The starting design is a 91-residue minibinder with no reliably predicted position on its target, a CDGSH-type zinc finger domain protein from Planctomycetia. All structures here are computed, and every effect on binding is a judgment of the predicted interface, not a measurement.

Target sequence: MNSQVDLLQTQPQMNEVIIRTRENGPLVITGPVTIIDHQYSRFDLPPGKNIALCRCGASQNKPFCDGAHRQCGFIATELATGHNSPDASH

Starting design: SFHFYNGSPVRSIKEIIRAAREMARRHGGHSALRRFFERQFDEFKREVRRRGLRSREARDAIFMGEDAMMYIDQYPNNPSMLARSLDYVLQ

The first variant changes binder Met70 to Ile in helix 3 and Ser85 to Lys in helix 4, and it ranks worse than the start. Neither design has a dependable placement, so contacts cannot explain the drop or assign it to either replacement.

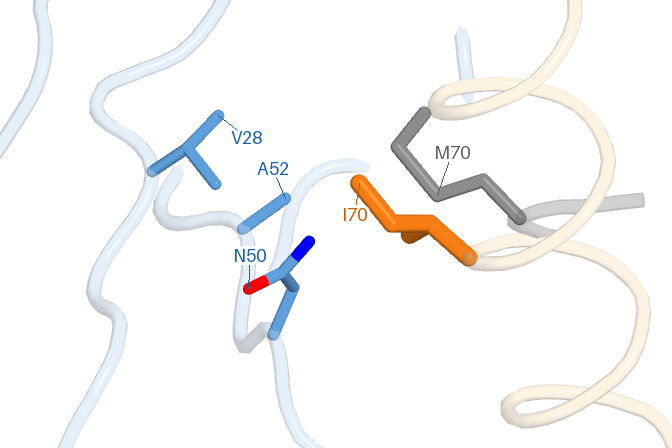
Binder Met70 to Ile near target Val28, Asn50 and Ala52, with the old side chain gray, the new one orange and target residues blue. Throughout, dashed lines are the polar contacts of just the one model drawn; the discussion ignores those that don't recur across predictions.

Changing binder Tyr71 to Gln in helix 3 and Arg84 to Glu in helix 4 also ranks worse than the start. The pair removes an aromatic ring and reverses a charge, but the binder's position stays too uncertain to interpret either.

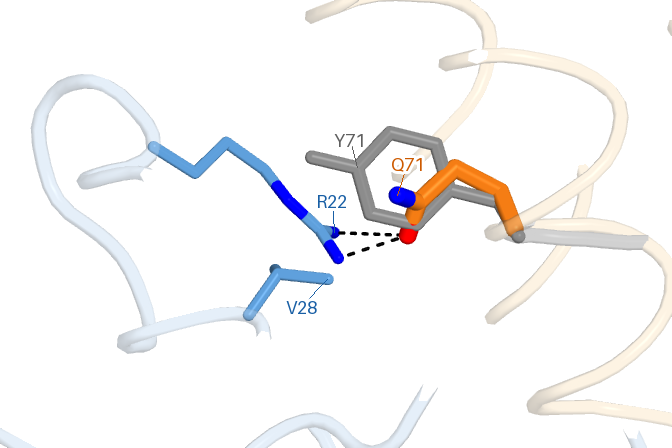
Binder Tyr71 to Gln, with the old binder laid onto the new pose near target Arg22 and Val28.

With Phe63 to Ser in helix 3 and Tyr88 to Asn in helix 4, the binder ranks better. It now has a defined position: Asn88 hydrogen-bonds to the backbone of target Asp66 and rests against Gly67, while Ser63 just grazes target Arg22. Small polar side chains may suit these sites better than bulky rings, though their separate contributions are unknown. Both replacements are carried forward.

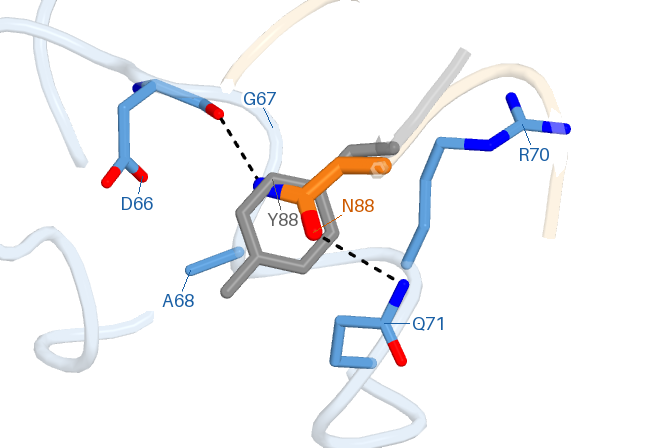
Binder Tyr88 to Asn beside target Asp66, Gly67 and Ala68.

Taking binder Asn88 to Ala ranks worse than the best design so far. Alanine has no amide to offer the backbone of target Asp66, and the placement becomes uncertain again. Since Ser63 is still present, this suggests that Asn88 itself helps seat the binder on the target loop.

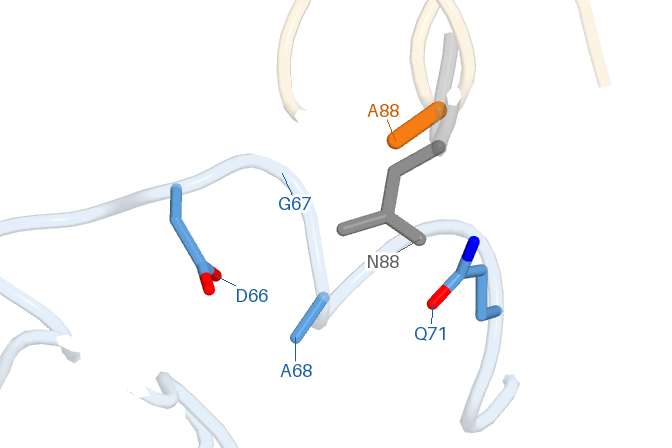
Binder Asn88 to Ala beside target Asp66, Gly67 and Ala68.

The single replacement of binder Tyr71 to Thr ranks far better. The tyrosine lies against target Cys65, Asp66 and Gly67 and hydrogen-bonds to the Gly67 backbone, whereas threonine makes no consistent contact. The gains appear elsewhere on helix 3: binder Asp60 forms a salt bridge with target Arg70, binder Met64 leans on that arginine, and binder Asp67 hydrogen-bonds to target His69. Meanwhile, target Lys49 loses its salt bridge and packing with binder Asp73, along with an unfavorable closeness to binder Arg34. The large ring plausibly keeps the helix from settling, despite making contacts of its own. Thr71 joins the best design so far.

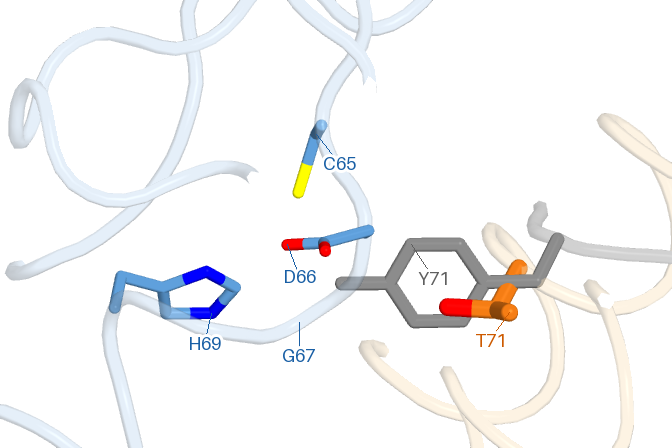
Binder Tyr71 to Thr near target Cys65, Asp66, Gly67 and His69.

A variant combining binder Ser63 to Leu with Asn88 to Arg ranks far worse. In the best design so far, Ser63 hydrogen-bonds to target Arg22 through both backbone and side chain, and Asn88 holds the target's Asp66 backbone while touching Gly67 and Ala68. With larger residues at both sites, no reliable placement remains, perhaps because these close polar contacts are disrupted.

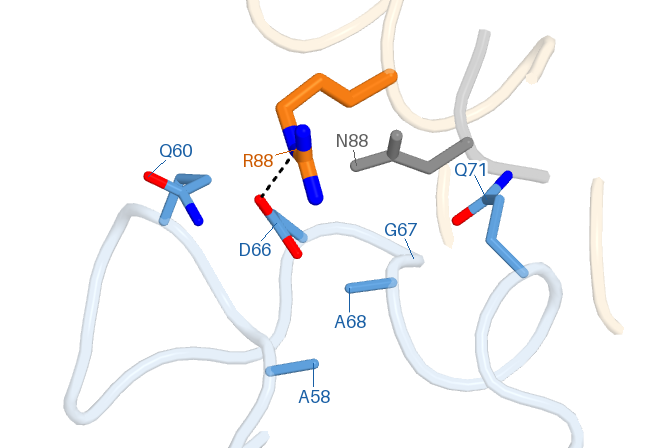
Binder Asn88 to Arg near target Gln60, Asp66, Gly67 and Ala68.

Binder Asp73 to Asn, in helix 3, ranks far worse. Aspartate only brushes target Pro46, and asparagine is similarly marginal against Pro46 and Pro47. Farther off, binder Met81 loses contact with target Asp66. These small differences do not explain so large a drop, although the negative charge may matter indirectly.

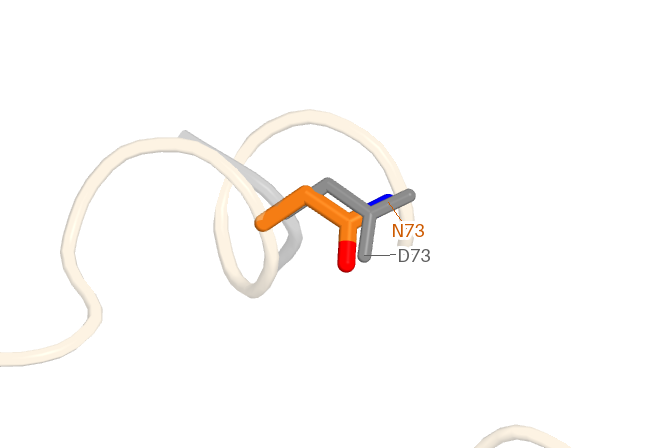
Binder Asp73 to Asn, with no target residue close enough to be drawn.

Changing binder Met64 to Gln in helix 3 leaves the ranking about the same. Either side chain lies against target Arg70, suggesting that a flexible residue of this length serves whether its end is polar or not. Met64 is retained.

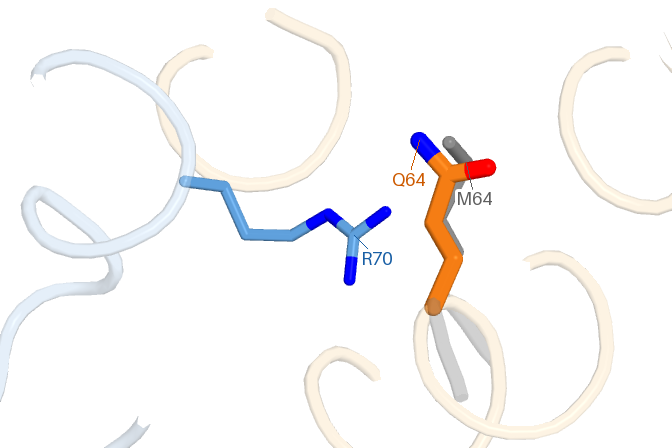
Binder Met64 to Gln beside target Arg70.

The variant with binder Ser63 to Arg ranks far worse. Its backbone still bonds to target Arg22, and it gains a salt bridge with target Glu23, but the serine's side-chain hydrogen bond is gone. A long, positive residue may fit poorly beside the target's arginine. Together with the leucine variant, this points toward a small polar residue here.

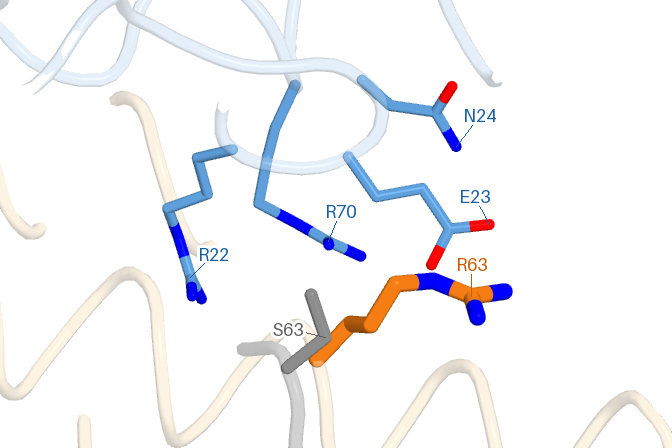
Binder Ser63 to Arg near target Arg22, Glu23, Asn24 and Arg70.

With Met70 to Asp, the binder ranks worse. Methionine covers target Arg22, Pro26 and Ala52, all in strands; aspartate keeps the Ala52 contact and forms a salt bridge with Arg22, but leaves Pro26. Binder Glu66 also gains a salt bridge with target Arg20. However, binder Ser63 now touches Arg22 without hydrogen bonding, binder Asp67 stops packing against target Arg70, and binder Arg34 approaches the like-charged target Lys49. The new charge pairs apparently cannot make up for placing a carboxylate on a partly nonpolar patch and disturbing its neighbors.

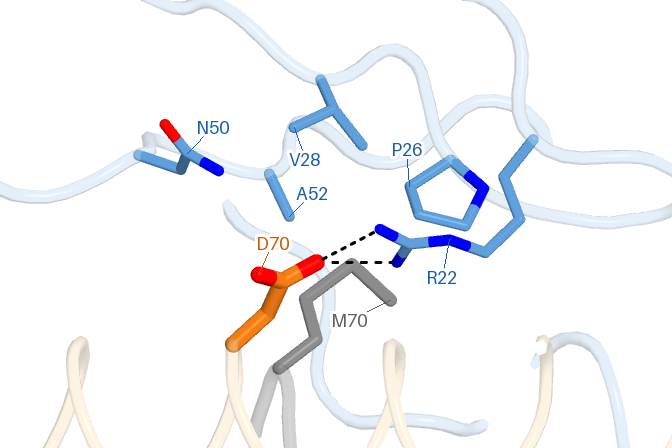
Binder Met70 to Asp near target Arg22, Pro26, Val28 and Ala52.

Pairing binder Asp60 to Leu in helix 3 with Tyr75 to Ser in the following loop ranks far worse. Leucine cannot keep the salt bridge to target Arg70. Serine scarcely reaches target Asn61, whereas tyrosine hydrogen-bonds to it and to the Cys65 backbone. Binder Gln74 gains contact with target Phe64, but packing is lost between binder Asp67 and target Arg70, and between binder Met70 and target Arg22 and Pro26. Either replacement could be responsible, since each removes a specific polar attachment.

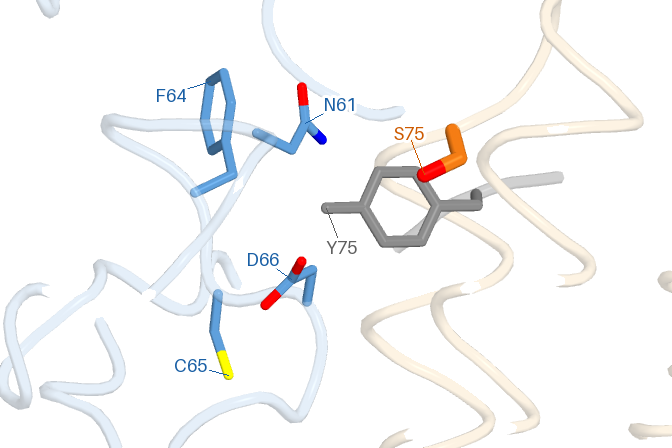
Binder Tyr75 to Ser near target Asn61, Phe64, Cys65 and Asp66.

In binder helix 4, Ser85 to Asn together with Val89 to Tyr ranks far worse. Ser85 sits against target Asp66, while Val89 contacts target Arg70 and hydrogen-bonds to it through the binder backbone. The variant has no trustworthy placement. Both replacements add bulk, so crowding is a possible cause.

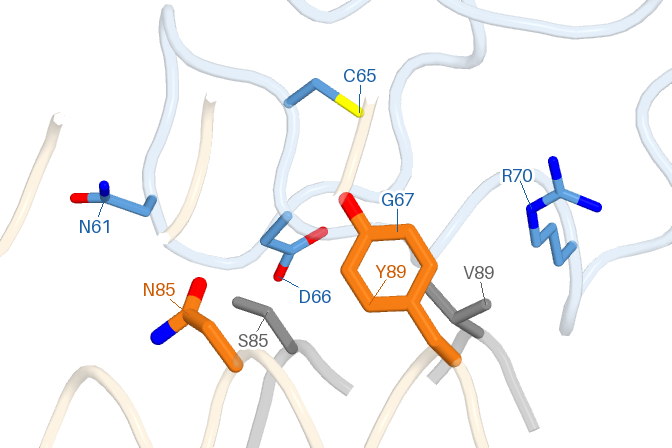
Binder Val89 to Tyr and Ser85 to Asn near target Asn61, Asp66, Gly67 and Arg70.

Combining binder Met70 to Asp with Asn88 to Arg ranks far worse. Asp70 again pairs with target Arg22, with the same losses at binder Ser63 and Asp67. Arg88 forms a salt bridge with target Asp66, hydrogen-bonds to Gln60 and spreads over Asp66, Gly67, Ala68 and Gln71, yet gives up the bond to the Asp66 backbone. The drop exceeds that of Asp70 alone, suggesting that asparagine's short-range fit is worth more than arginine's wider reach, at least in this setting.

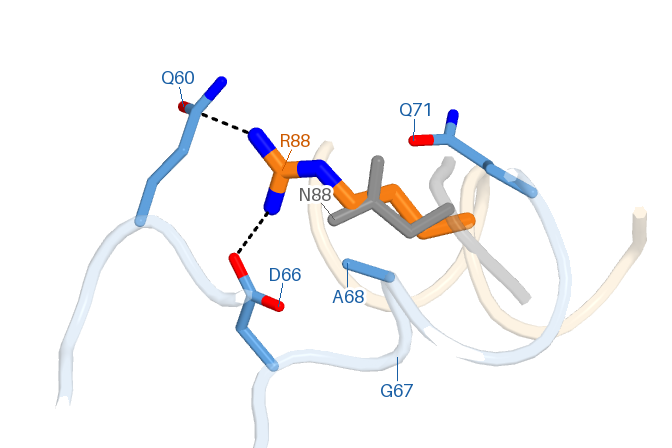
Binder Asn88 to Arg among target Gln60, Asp66, Gly67, Ala68 and Gln71.

When Tyr75 to Thr is combined with Val89 to Gln, the binder ranks far worse. Its position on the target is no longer well defined. Threonine is probably too short to reproduce the tyrosine's hydrogen bonds to target Asn61 and Cys65, and glutamine may sit less snugly than valine against target Arg70. The two effects cannot be separated.

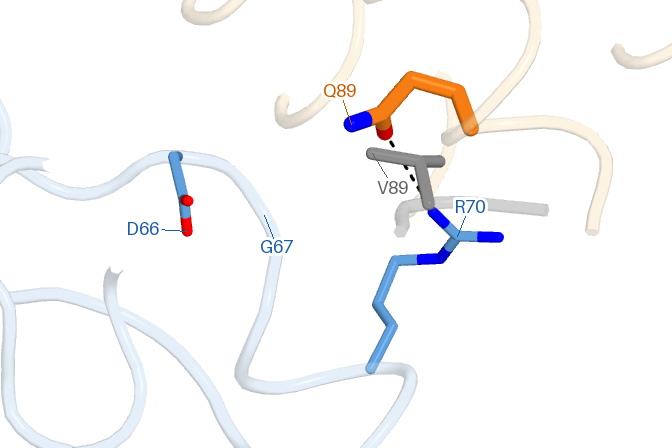
Binder Val89 to Gln near target Asp66, Gly67 and Arg70.

The neighboring binder replacements Met70 to Leu and Thr71 to Ile rank better. Leucine stays against target Arg22 and trades Pro26 and Ala52 for Val28. Isoleucine reaches target Cys65 and Asp66, where threonine has no lasting contact, although binder Met81 leaves Asp66. Compact hydrophobic side chains probably fill this space without the bulk of the original Tyr71. Neither replacement is tested alone, and both are carried forward.

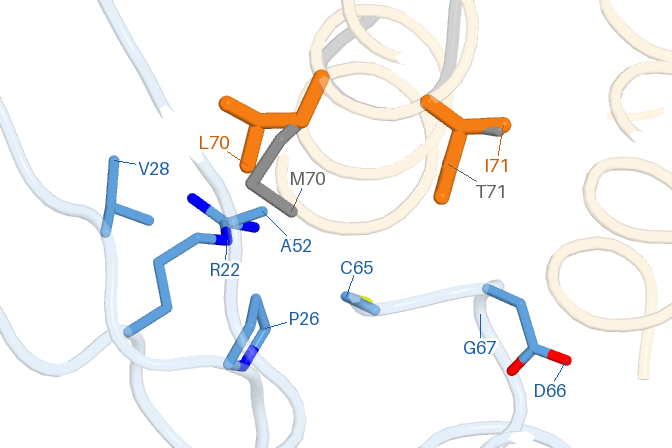
Binder Met70 to Leu and Thr71 to Ile near target Arg22, Val28, Cys65 and Asp66.

Changing binder Gln74 to Val in helix 3 and Met81 to Gly in helix 4 ranks far worse. Glutamine rests on target Pro46 and Ala52 and hydrogen-bonds to the backbones of Ala52 and Cys65, while valine only skims target Asn50, Ala52 and Cys65. Glycine gives up methionine's contact with target Asn61 and may loosen the helix. Nearby, binder Ile71 and Tyr75 lose their hold on target Cys65, and binder Pro76 leaves target Pro47. New packing of binder Asp73 on target Lys49 and binder Tyr75 on target Asn61 apparently does not compensate, and either replacement could be the cause.

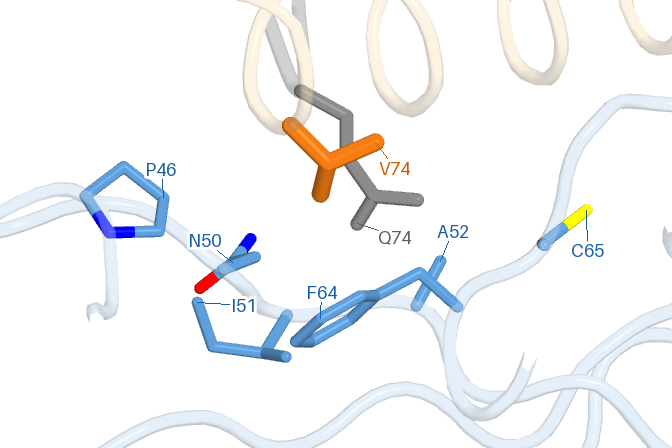
Binder Gln74 to Val near target Pro46, Asn50, Ala52 and Cys65.

A variant carrying binder Asp67 to His and Gln74 to Asp ranks far worse. Asp67 forms salt bridges with target Arg22 and Arg70 and hydrogen-bonds to His69, a network that histidine is unlikely to sustain. Aspartate at binder position 74 is shorter than glutamine and lacks its hydrogen-bond donor. Either loss might explain why the variant has no settled placement.

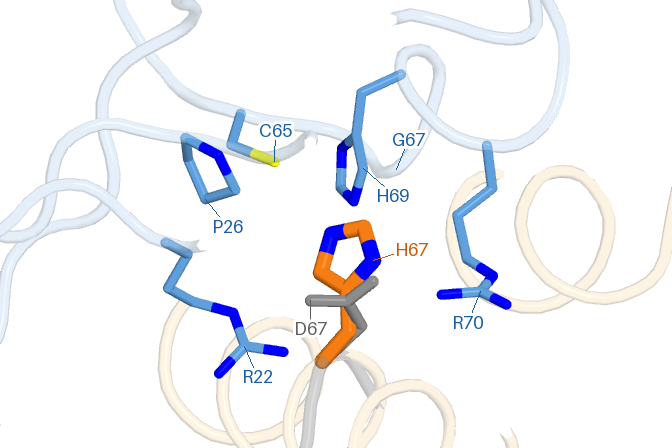
Binder Asp67 to His, with the variant laid onto the earlier design's pose near target Arg22, His69 and Arg70.

Binder Asp73 to Asn together with Asn88 to Arg ranks worse. Position 73 stays at the fringe, just touching target Pro46. Arg88 again exchanges the hydrogen bond to the backbone of target Asp66 for a salt bridge and broader packing. That trade may contribute, but the contacts do not explain why this pair costs less than Asn73 alone does in the earlier design.

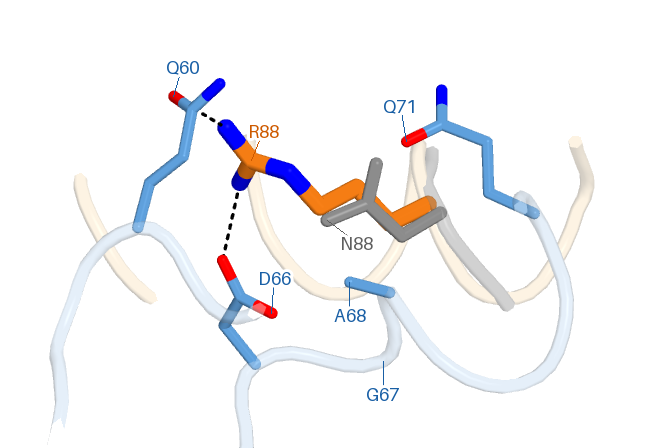
Binder Asn88 to Arg beside target Gln60, Asp66, Gly67 and Ala68.

The best design overall carries Phe63 to Ser, Met70 to Leu, Tyr71 to Ile and Tyr88 to Asn. It ranks far better than the start and has a confidently predicted interface.

Final design: SFHFYNGSPVRSIKEIIRAAREMARRHGGHSALRRFFERQFDEFKREVRRRGLRSREARDAISMGEDAMLIIDQYPNNPSMLARSLDNVLQ

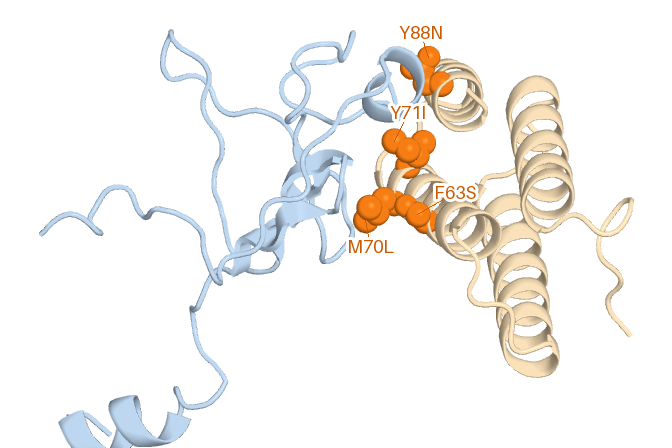
The whole final complex, with the target pale blue, the binder pale orange and the side chains that differ from the start as orange spheres.

The predictions favor a binder that meets target Arg22 and Arg70 with acidic side chains on helix 3, here Asp60, Glu66 and Asp67, alongside a small polar residue at binder position 63. Medium-sized aliphatic residues suit binder positions 70 and 71, with leucine on the target's strands and isoleucine against target Cys65 and Asp66. The target's exposed backbone is best met by hydrogen-bonding side chains of suitable reach: binder Gln74 at target Ala52 and Cys65, binder Tyr75 at target Cys65, and binder Asn88 at target Asp66. Binder position 64 accepts methionine or glutamine, while aspartate is preferred at 73 for reasons the contacts leave unclear.

The predictions disfavor tyrosine at binder position 71, aspartate at 70, and arginine at 63 and probably at 88, even where these add hydrogen bonds or salt bridges. Enlarging binder Ser85 or Val89 and shortening Gln74 or Tyr75 also look costly, though that evidence comes only from paired replacements.